The target is the iron-molybdenum cofactor biosynthesis protein of a candidate division WOR-3 bacterium, possibly a single domain of it.

Target sequence: MIKKIATASEDGKVLSSHFGRAKGFVIIEVENSEIKSISFVPNSEPCGNHECDEYHGEHHSRGSKHERILKNLEGVDIVIAGGMGGAIYEELKRAGKQVFITDQRDIMEAIKLLLEGKLDNLEELLH

Starting minibinder: QHHHIHELEEEIEWLKLQQNAYIYWIKEFAKEAKGGSRRERRRLRRFMRILKRQLRRLQRTLRRLEKMLEKMRRRRRRRRRRRRRRKQQ

In silico complex, binder last:
């Protein structure tokens, strides 16, 4: 009954247009349409693990980046984004996540609309 | 535990972003509480108290780290001044 919602942000207030490259994720837990927790956590790019591929960045495949995003979102049920690439969008859906691409700027307003069943998914905003 | 100035600056920057987000969320929940039922207002106020407690803890950590950063910067400035004086001799 608890659902986890994730969105990307540079400041914890506004949706980022670049889901995978934002400074962090706002993680919201909801039970029965009621917010139970909210946090802003850093986007994990483990440079020490070299999954960042720092010396071969231009040769780094998108699949590797997508695996990192999916790992960071383990346990997340719903994703809200201001934009993302079409490939990662499909991968998130294949992983069983519900995804909303929105033109809302404010994270709290997007969450409010989602909980009211009024948040539209605007696929035309995919990159 | 080694604390480089750069690492500490990044941690402080991140904590400041979290601080601003907590302040914003508390304000948004306060606005929501004005329009809700009595049950909703009580629930939101309880949740806001949790967020305010987390914010206070974060602010204490931020103050401690800022003091540590200033101490490290002061030590660096003194070492550079001593090196410059020795070179001029």
């Amino acid at each position: 009954m608890i659902k986890k919602i994730a969105t990307a942000s540079e400041d914890g207030k506004v949706l980022s247009s670049h889901f995978g490259r934002a400074k962090g994720f706002v993680i919201i837990e909801v039970e029965n349409s009621e917010i139970k927790s909210i946090s802003f956590v850093p986007n994990s790019e483990p440079c020490g693990n070299h999954e960042c591929d720092e010396y071969h960045g231009e040769h780094h495949s998108r699949g590797s980046k997508h695996e990192r995003i999916l790992k960071n979102l383990e346990g997340v049920d719903i994703v809200i984004a201001g934009g993302m690439g079409g490939a990662i969008y499909e991968e998130l859906k294949r992983a069983g996540k519900q995804v909303f691409i929105t033109d809302q700027r404010d994270i709290m307003e997007a969450i409010k609309l989602l909980l009211e069943g009024k948040l539209d998914n605007l696929e035309e905003l995919l990159h | 535990q080694h604390h480089h100035i750069h690492e500490l600056e990044e941690e402080i920057e991140w904590l400041k972003l979290q601080q601003n987000a907590y302040i914003y969320w508390i304000k948004e929940f306060a606005k929501e509480a004005k329009g809700g039922s009595r049950r909703e207002r009580r629930r939101l106020r309880r949740f806001m108290r949790i967020l305010k407690r987390q914010l206070r803890r974060l602010q204490r950590t931020l103050r401690r780290l800022e003091k540590m950063l200033e101490k490290m910067r002061r030590r660096r400035r003194r070492r550079r001044r001593r090196r410059r004086r020795r070179k001029q001799q």

None of these binders was made or assayed, so every structure and binding effect here is a computed prediction.

## Variant 1: positions 17, 28, 43

L17P/E28L/R43E underperformed the starting design in silico by a wide margin. On the binder's second helix, R43 had formed a salt bridge with target E34, and glutamate put like charges together instead. On the first helix, L28 kept contact with target M108, but proline, which lacks a backbone NH, probably strained the helix. Binder Q18, beside the proline, lost its hydrogen bond to the target's F40 backbone.

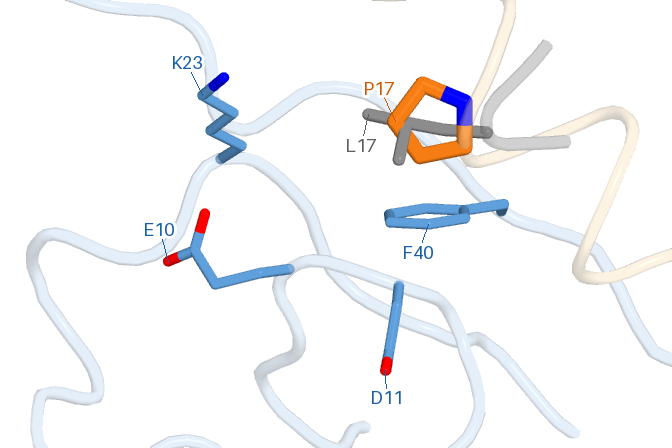
L17P near target E10, D11, K23 and F40, with the old side chain gray, the new one orange and target residues blue. Throughout, dashed lines are the polar contacts of just the one model drawn; a bond that most other predictions lack is treated as absent in the text.

## Variant 2: positions 13, 28, 29, 47

With E13P/E28N/F29R/F47Y, the modelled interface deteriorated sharply. Binder F47, on the second helix, had lain along the target strand from I35 to I38, whereas tyrosine reached only I35. F29 had rested against target I35 and M108, but arginine merely grazed M108, and neither P13 nor N28 held a contact. Polar groups plausibly suited this greasy surface poorly, and another helical proline may have compounded the damage.

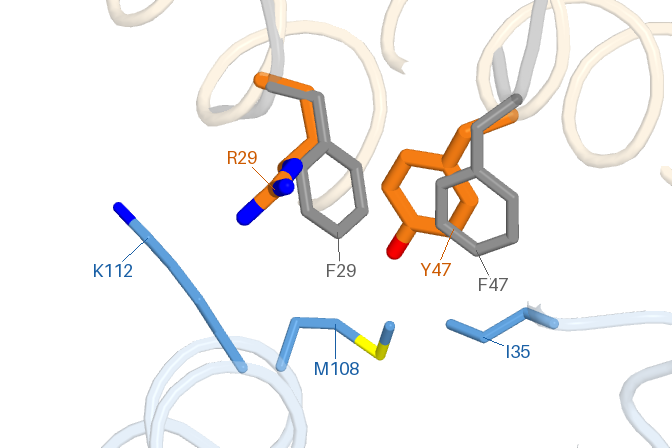
F47Y and F29R with target I35, M108 and K112, the old binder laid onto the new pose.

## Variant 3: positions 20, 24, 25, 29

The predicted effect of N20F/Y24F/W25N/F29Y was strongly negative. The variant could not be placed reliably, leaving only the old contacts as clues. Binder W25 had covered target V26, I38, S39, F40 and M108 while hydrogen-bonding to the G12 backbone, and small, polar asparagine could hardly replace that surface. Y24F also removed the hydroxyl available to bond with target D106.

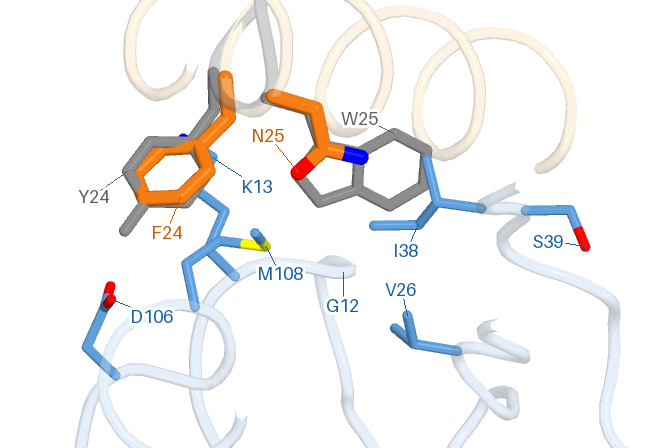
W25N and Y24F laid onto the earlier pose, among target G12, K13, V26, I38, S39, D106 and M108.

## Variant 4: positions 14, 17, 25, 28

W14F/L17M/W25Y/E28D left the modelled interface about level, and the starting design remained the incumbent. Binder Y25 preserved the hydrogen bond to target G12 and contact with I38, F40 and M108. F14 still lay against target F40, V41 and P42, M17 met target D11, and the shorter D28 only skimmed M108. Smaller aromatics thus seemed able to do much of the tryptophans' work.

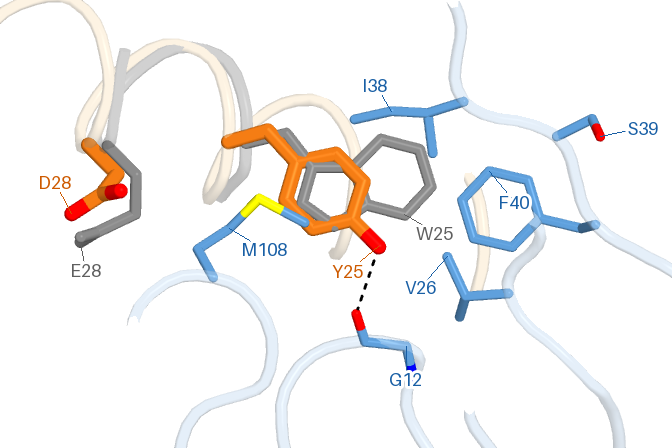
W25Y and E28D beside target G12, V26, I38, S39, F40 and M108.

## Variant 5: positions 13, 21, 32, 43

E13Q/A21I/E32D/R43G fell far short of the incumbent in silico. Isoleucine at first-helix position 21 pressed against target D11, G12 and F40, which alanine had only brushed. However, G43 abandoned the salt bridge to target E34, Q13 lost a faint contact with target K23, and D32 stayed marginal at target K112. Losing the bridge and putting flexible glycine in a helix may have outweighed the added packing.

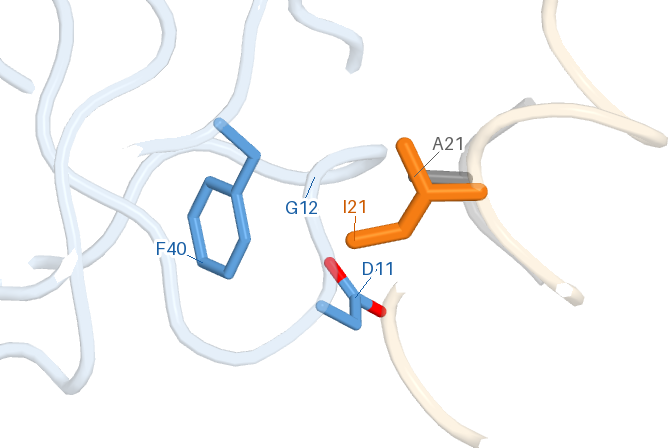
A21I against target D11, G12 and F40.

## Variant 6: positions 20, 21, 32, 51

For N20D/A21Y/E32I/L51N, the predicted effect was large and negative. No dependable binding geometry emerged. Binder A21 had sat close to the target's D11–G12 loop and F40, where a rigid tyrosine ring may not have fitted. L51N also put a polar amide where the second helix had touched hydrophobic target I38.

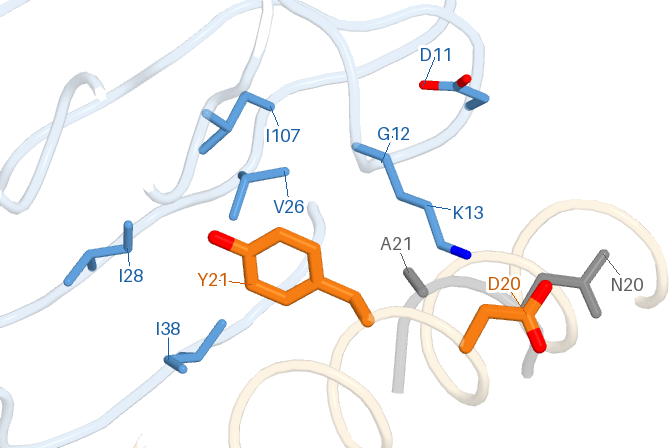
A21Y and N20D with target D11, G12, K13, V26, I28, I38 and I107.

## Variant 7: positions 17, 21, 28, 43

The modelled interface deteriorated badly with L17Q/A21V/E28K/R43F. Binder V21 gained packing against target G12 and F40, while Q17 remained as loosely engaged as leucine. K28 left target M108, and F43 offered target E34 neither a charge nor a steady contact. Binder W25 also slipped off target S39 and F40, suggesting that the disturbance reached the central packing.

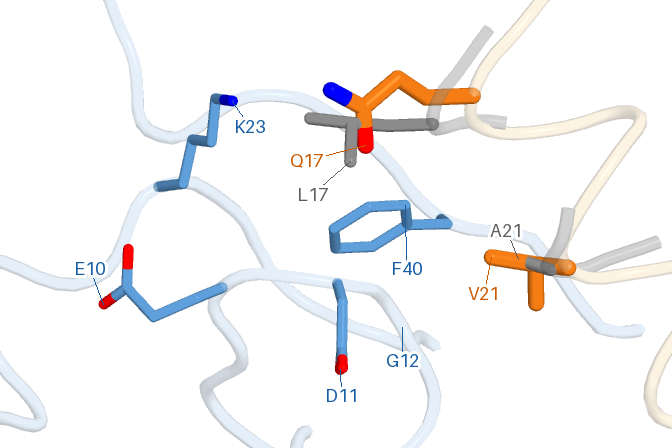
A21V and L17Q near target E10, D11, G12, K23 and F40.

## Variant 8: positions 17, 32, 51

L17M/E32H/L51V underperformed in silico, clearly though not drastically. Binder M17 settled against target K23, but the shorter V51 hardly reached target I38. H32 remained peripheral, without glutamate's negative charge near target K112. Since L17M had also appeared in the neutral variant 4, the other swaps were the likelier causes.

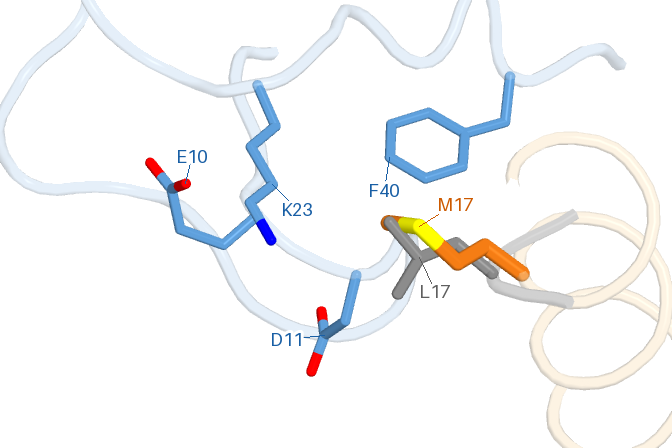
L17M beside target E10, D11, K23 and F40.

## Variant 9: positions 17, 21, 29, 43

L17W/A21V/F29Y/R43E had a heavily negative predicted effect. Binder W17 spread across target S9 to G12, K23 and F40 and hydrogen-bonded to the target's E10 backbone, while V21 met G12 and F40. Yet binder W25 lost its bond to G12, Y29 gave up target I35, and E43 again faced target E34. Extra contact at one position evidently could not guarantee a better whole.

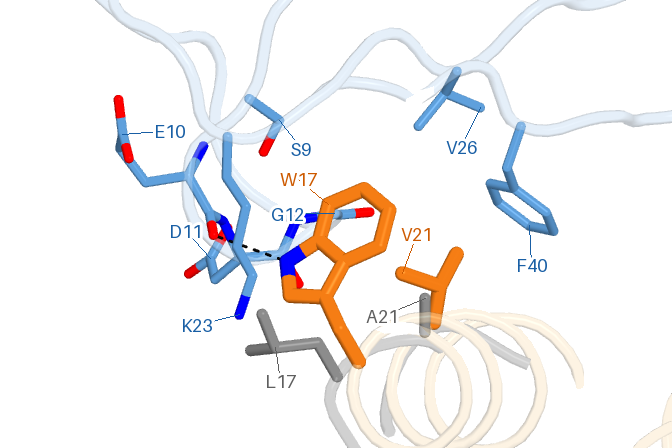
L17W and A21V among target S9, E10, D11, G12, K23, V26 and F40.

## Variant 10: positions 14, 32, 43

Under W14G/E32Q/R43D, the modelled interface deteriorated steeply. Binder W14 had covered target K23 and F40 to P42, whereas glycine scarcely met P42 and may have loosened the first helix. Q32 lost touch with target K112, and D43 set another acid beside target E34. Every variant lacking R43 had so far fared much worse, consistent with a useful salt bridge, although that swap never came alone.

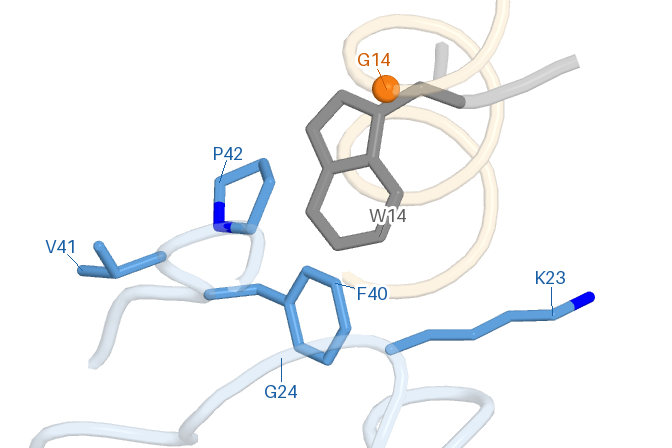
W14G with target K23, G24, F40, V41 and P42.

## Variant 11: positions 14, 20, 25

W14D/N20G/W25F outperformed the starting design in silico and became the incumbent. The pose shifted. Binder F25 gave up tryptophan's hydrogen bond to target G12 and nestled against target I28, I38 and M108, a hydrophobic group well suited to a nonpolar ring. D14 and G20 made only glancing contacts, but binder L17 now packed onto the target's E10–G12 loop. Smaller side chains may have let the helix reseat, though no single swap could be credited.

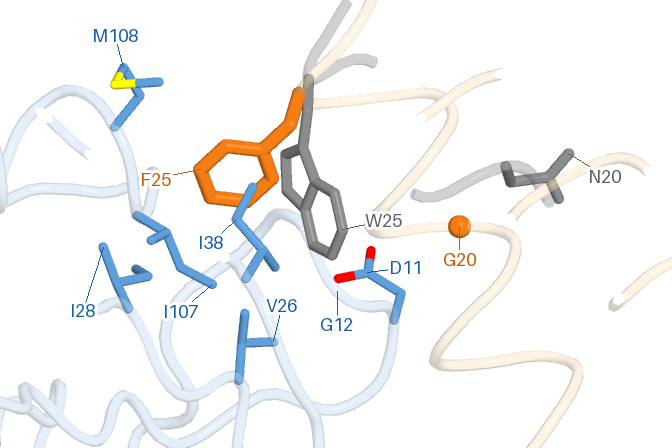
W25F and N20G with target D11, G12, V26, I28, I38, I107 and M108.

## Variant 12: positions 17, 18, 22

Against the new incumbent, the predicted effect of L17E/Q18W/Y22W was severely negative. The model found no convincing placement. Binder L17 had been tucked against acidic target E10 and D11, where glutamate would probably be repelled. Q18 and Y22 had both leaned on target F40, and two tryptophans may have crowded it.

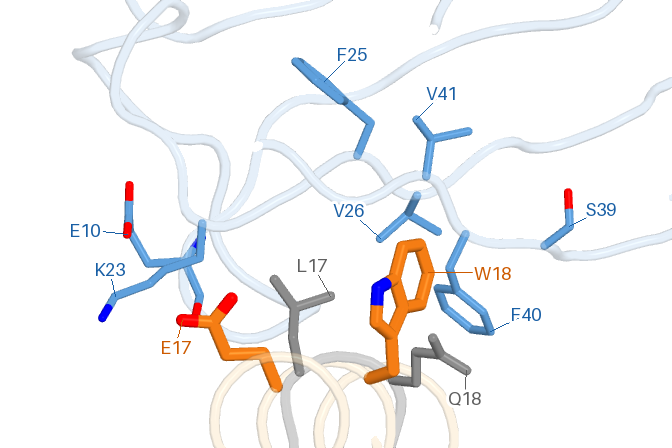
L17E and Q18W laid onto the earlier pose, with target E10, K23, F25, V26, S39, F40 and V41.

## Variant 13: positions 6, 17, 24, 47

H6Y/L17I/Y24I/F47L greatly underperformed in silico. Binder I17 still packed well, against target E10, D11, K23 and F40, but Y6 lost histidine's contact with target C47. I24 kept target K13 while forfeiting tyrosine's packing and backbone hydrogen bond at target M108. L47 barely reached the target's I35–I38 strand. The aliphatic replacements at 24 and 47 apparently lacked the reach of the rings.

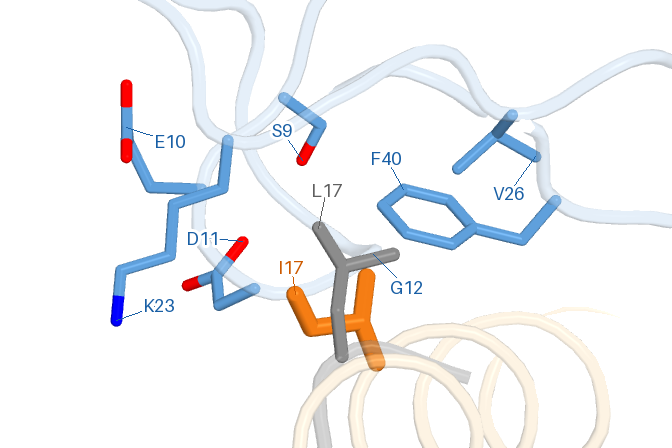
L17I among target S9, E10, D11, G12, K23, V26 and F40.

## Variant 14: positions 10, 17, 21, 29

With E10Q/L17I/A21M/F29L, the modelled interface improved, and this variant took over as incumbent. Binder A21 had met target G12 and F40, and methionine extended that contact to V26, I38 and S39. Its flexible, unbranched chain plausibly fitted where valine, isoleucine and tyrosine could not, although those had been tried on the starting design with other swaps. I17 lay against target D11, K23 and F40, and binder F25 gained target V26. Q10 made no steady contact, and L29 only grazed target M108.

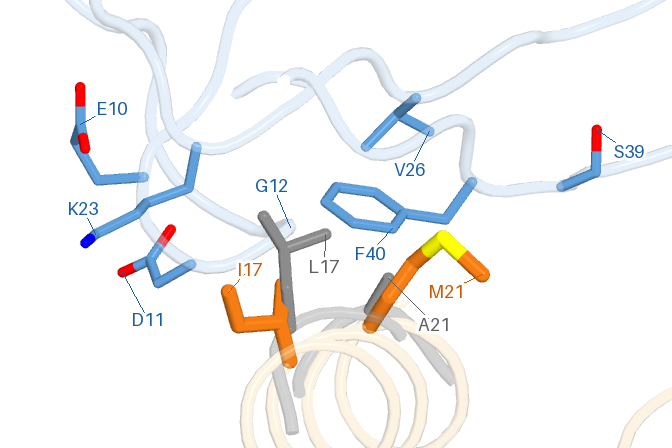
L17I and A21M with target E10, D11, G12, K23, V26, S39 and F40.

## Variant 15: positions 14, 28, 32

The predicted effect of D14Y/E28Y/E32N was plainly negative. Some changes looked attractive: binder Y14 added packing on target F40, and Y28 replaced a like-charge encounter with target E109 by a hydrogen bond. But N32 lost the salt bridge that E32 had by now formed with target K112, and binder F25 drew away from target I107. Those losses may have outweighed the gains.

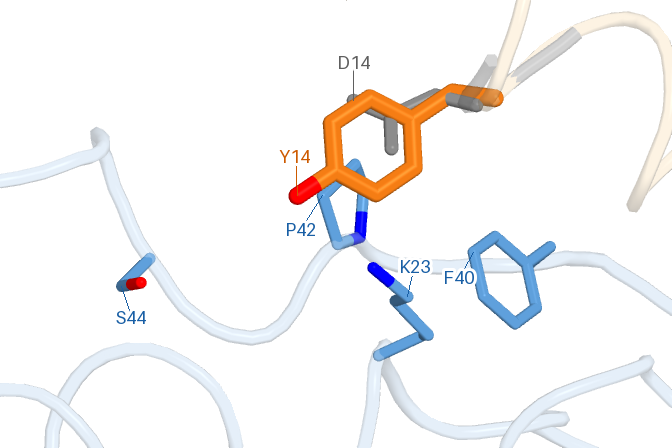
D14Y near target K23, F40, P42 and S44.

## Variant 16: positions 21, 24, 28, 32

M21Q/Y24F/E28A/E32N lagged far behind the incumbent in silico. No trustworthy pose was obtained. Glutamine brought a polar amide to the largely hydrophobic site of binder M21, and F24 lacked a hydroxyl for the target's M108 backbone. A28 shortened a side chain that had rested on M108, while N32 removed the charge paired with target K112. Any of these could have contributed.

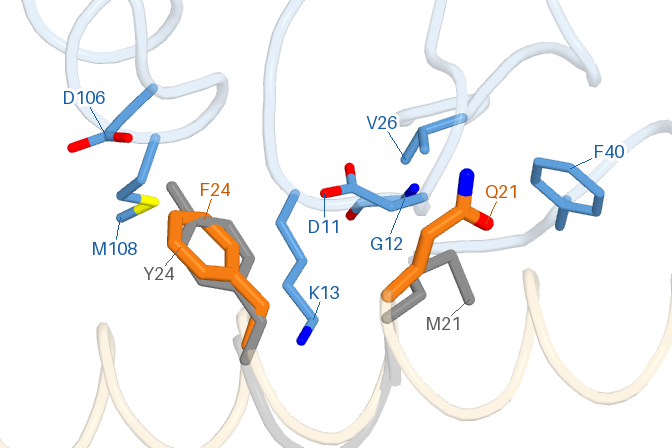
M21Q and Y24F laid onto the earlier pose, with target D11, G12, K13, V26, F40, D106 and M108.

## Variant 17: positions 13, 14, 25

After E13D/D14A/F25Y, the modelled interface deteriorated greatly. Binder Y25 hydrogen-bonded to the target's G12 backbone but lost target V26, I28 and I107. The pose shifted, and binder Y24 came off target M108. The shorter D13 lost glutamate's salt bridge with target K23, while A14 kept target P42. Tyrosine at 25 had been tolerated in variant 4, so any cost of its hydroxyl probably depended on the reseated helix.

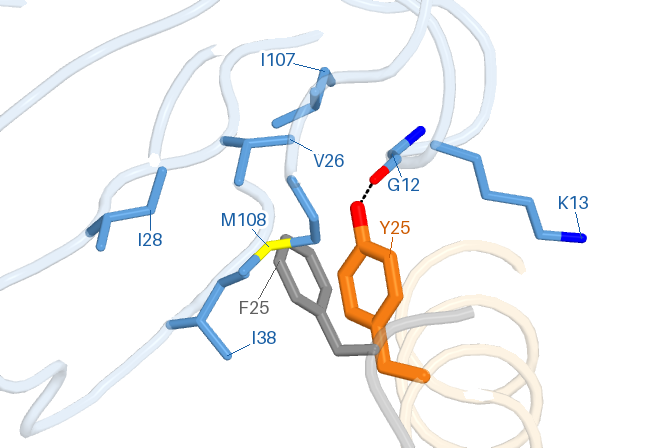
F25Y among target G12, K13, V26, I28, I38, I107 and M108.

## The resulting design

Variant 14 was the overall best, carrying E10Q/W14D/L17I/N20G/A21M/W25F/F29L. It far outperformed the starting design in silico, and its interface was predicted with confidence.

Final sequence: QHHHIHELEQEIEDLKIQQGMYIYFIKELAKEAKGGSRRERRRLRRFMRILKRQLRRLQRTLRRLEKMLEKMRRRRRRRRRRRRRRKQQ

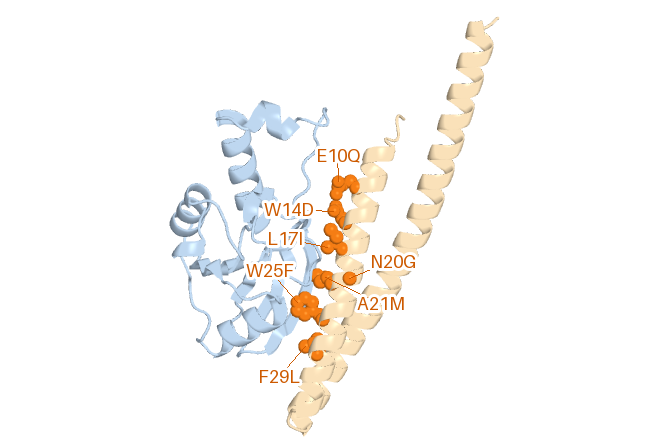
The whole final complex, target pale blue and binder pale orange, with side chains that differ from the start as orange spheres.

Because swaps always came in groups, the preferences at individual positions are inferences. The predictions favor a hydrophobic core on the binder's first helix: phenylalanine at 25 against target V26, I28, I38, I107 and M108, flexible methionine at 21 reaching from target G12 to F40, and an aliphatic residue at 17 over target D11, K23 and F40. Around that core they favor tyrosine at 24, bonded to the target's M108 backbone, and phenylalanine at 47 along the target's I35–I38 strand. At the rim they favor long, complementary charges, pairing binder E13 with target K23, E32 with target K112 and R43 with target E34. Position 14 does not appear to need a large ring.

The predictions argue against proline in the first helix, acids facing target D11 or E34, polar amides at 21 or 25, and extra bulk around target F40. An added hydrogen bond or broader contact did not reliably help when core packing or a salt bridge was lost with it.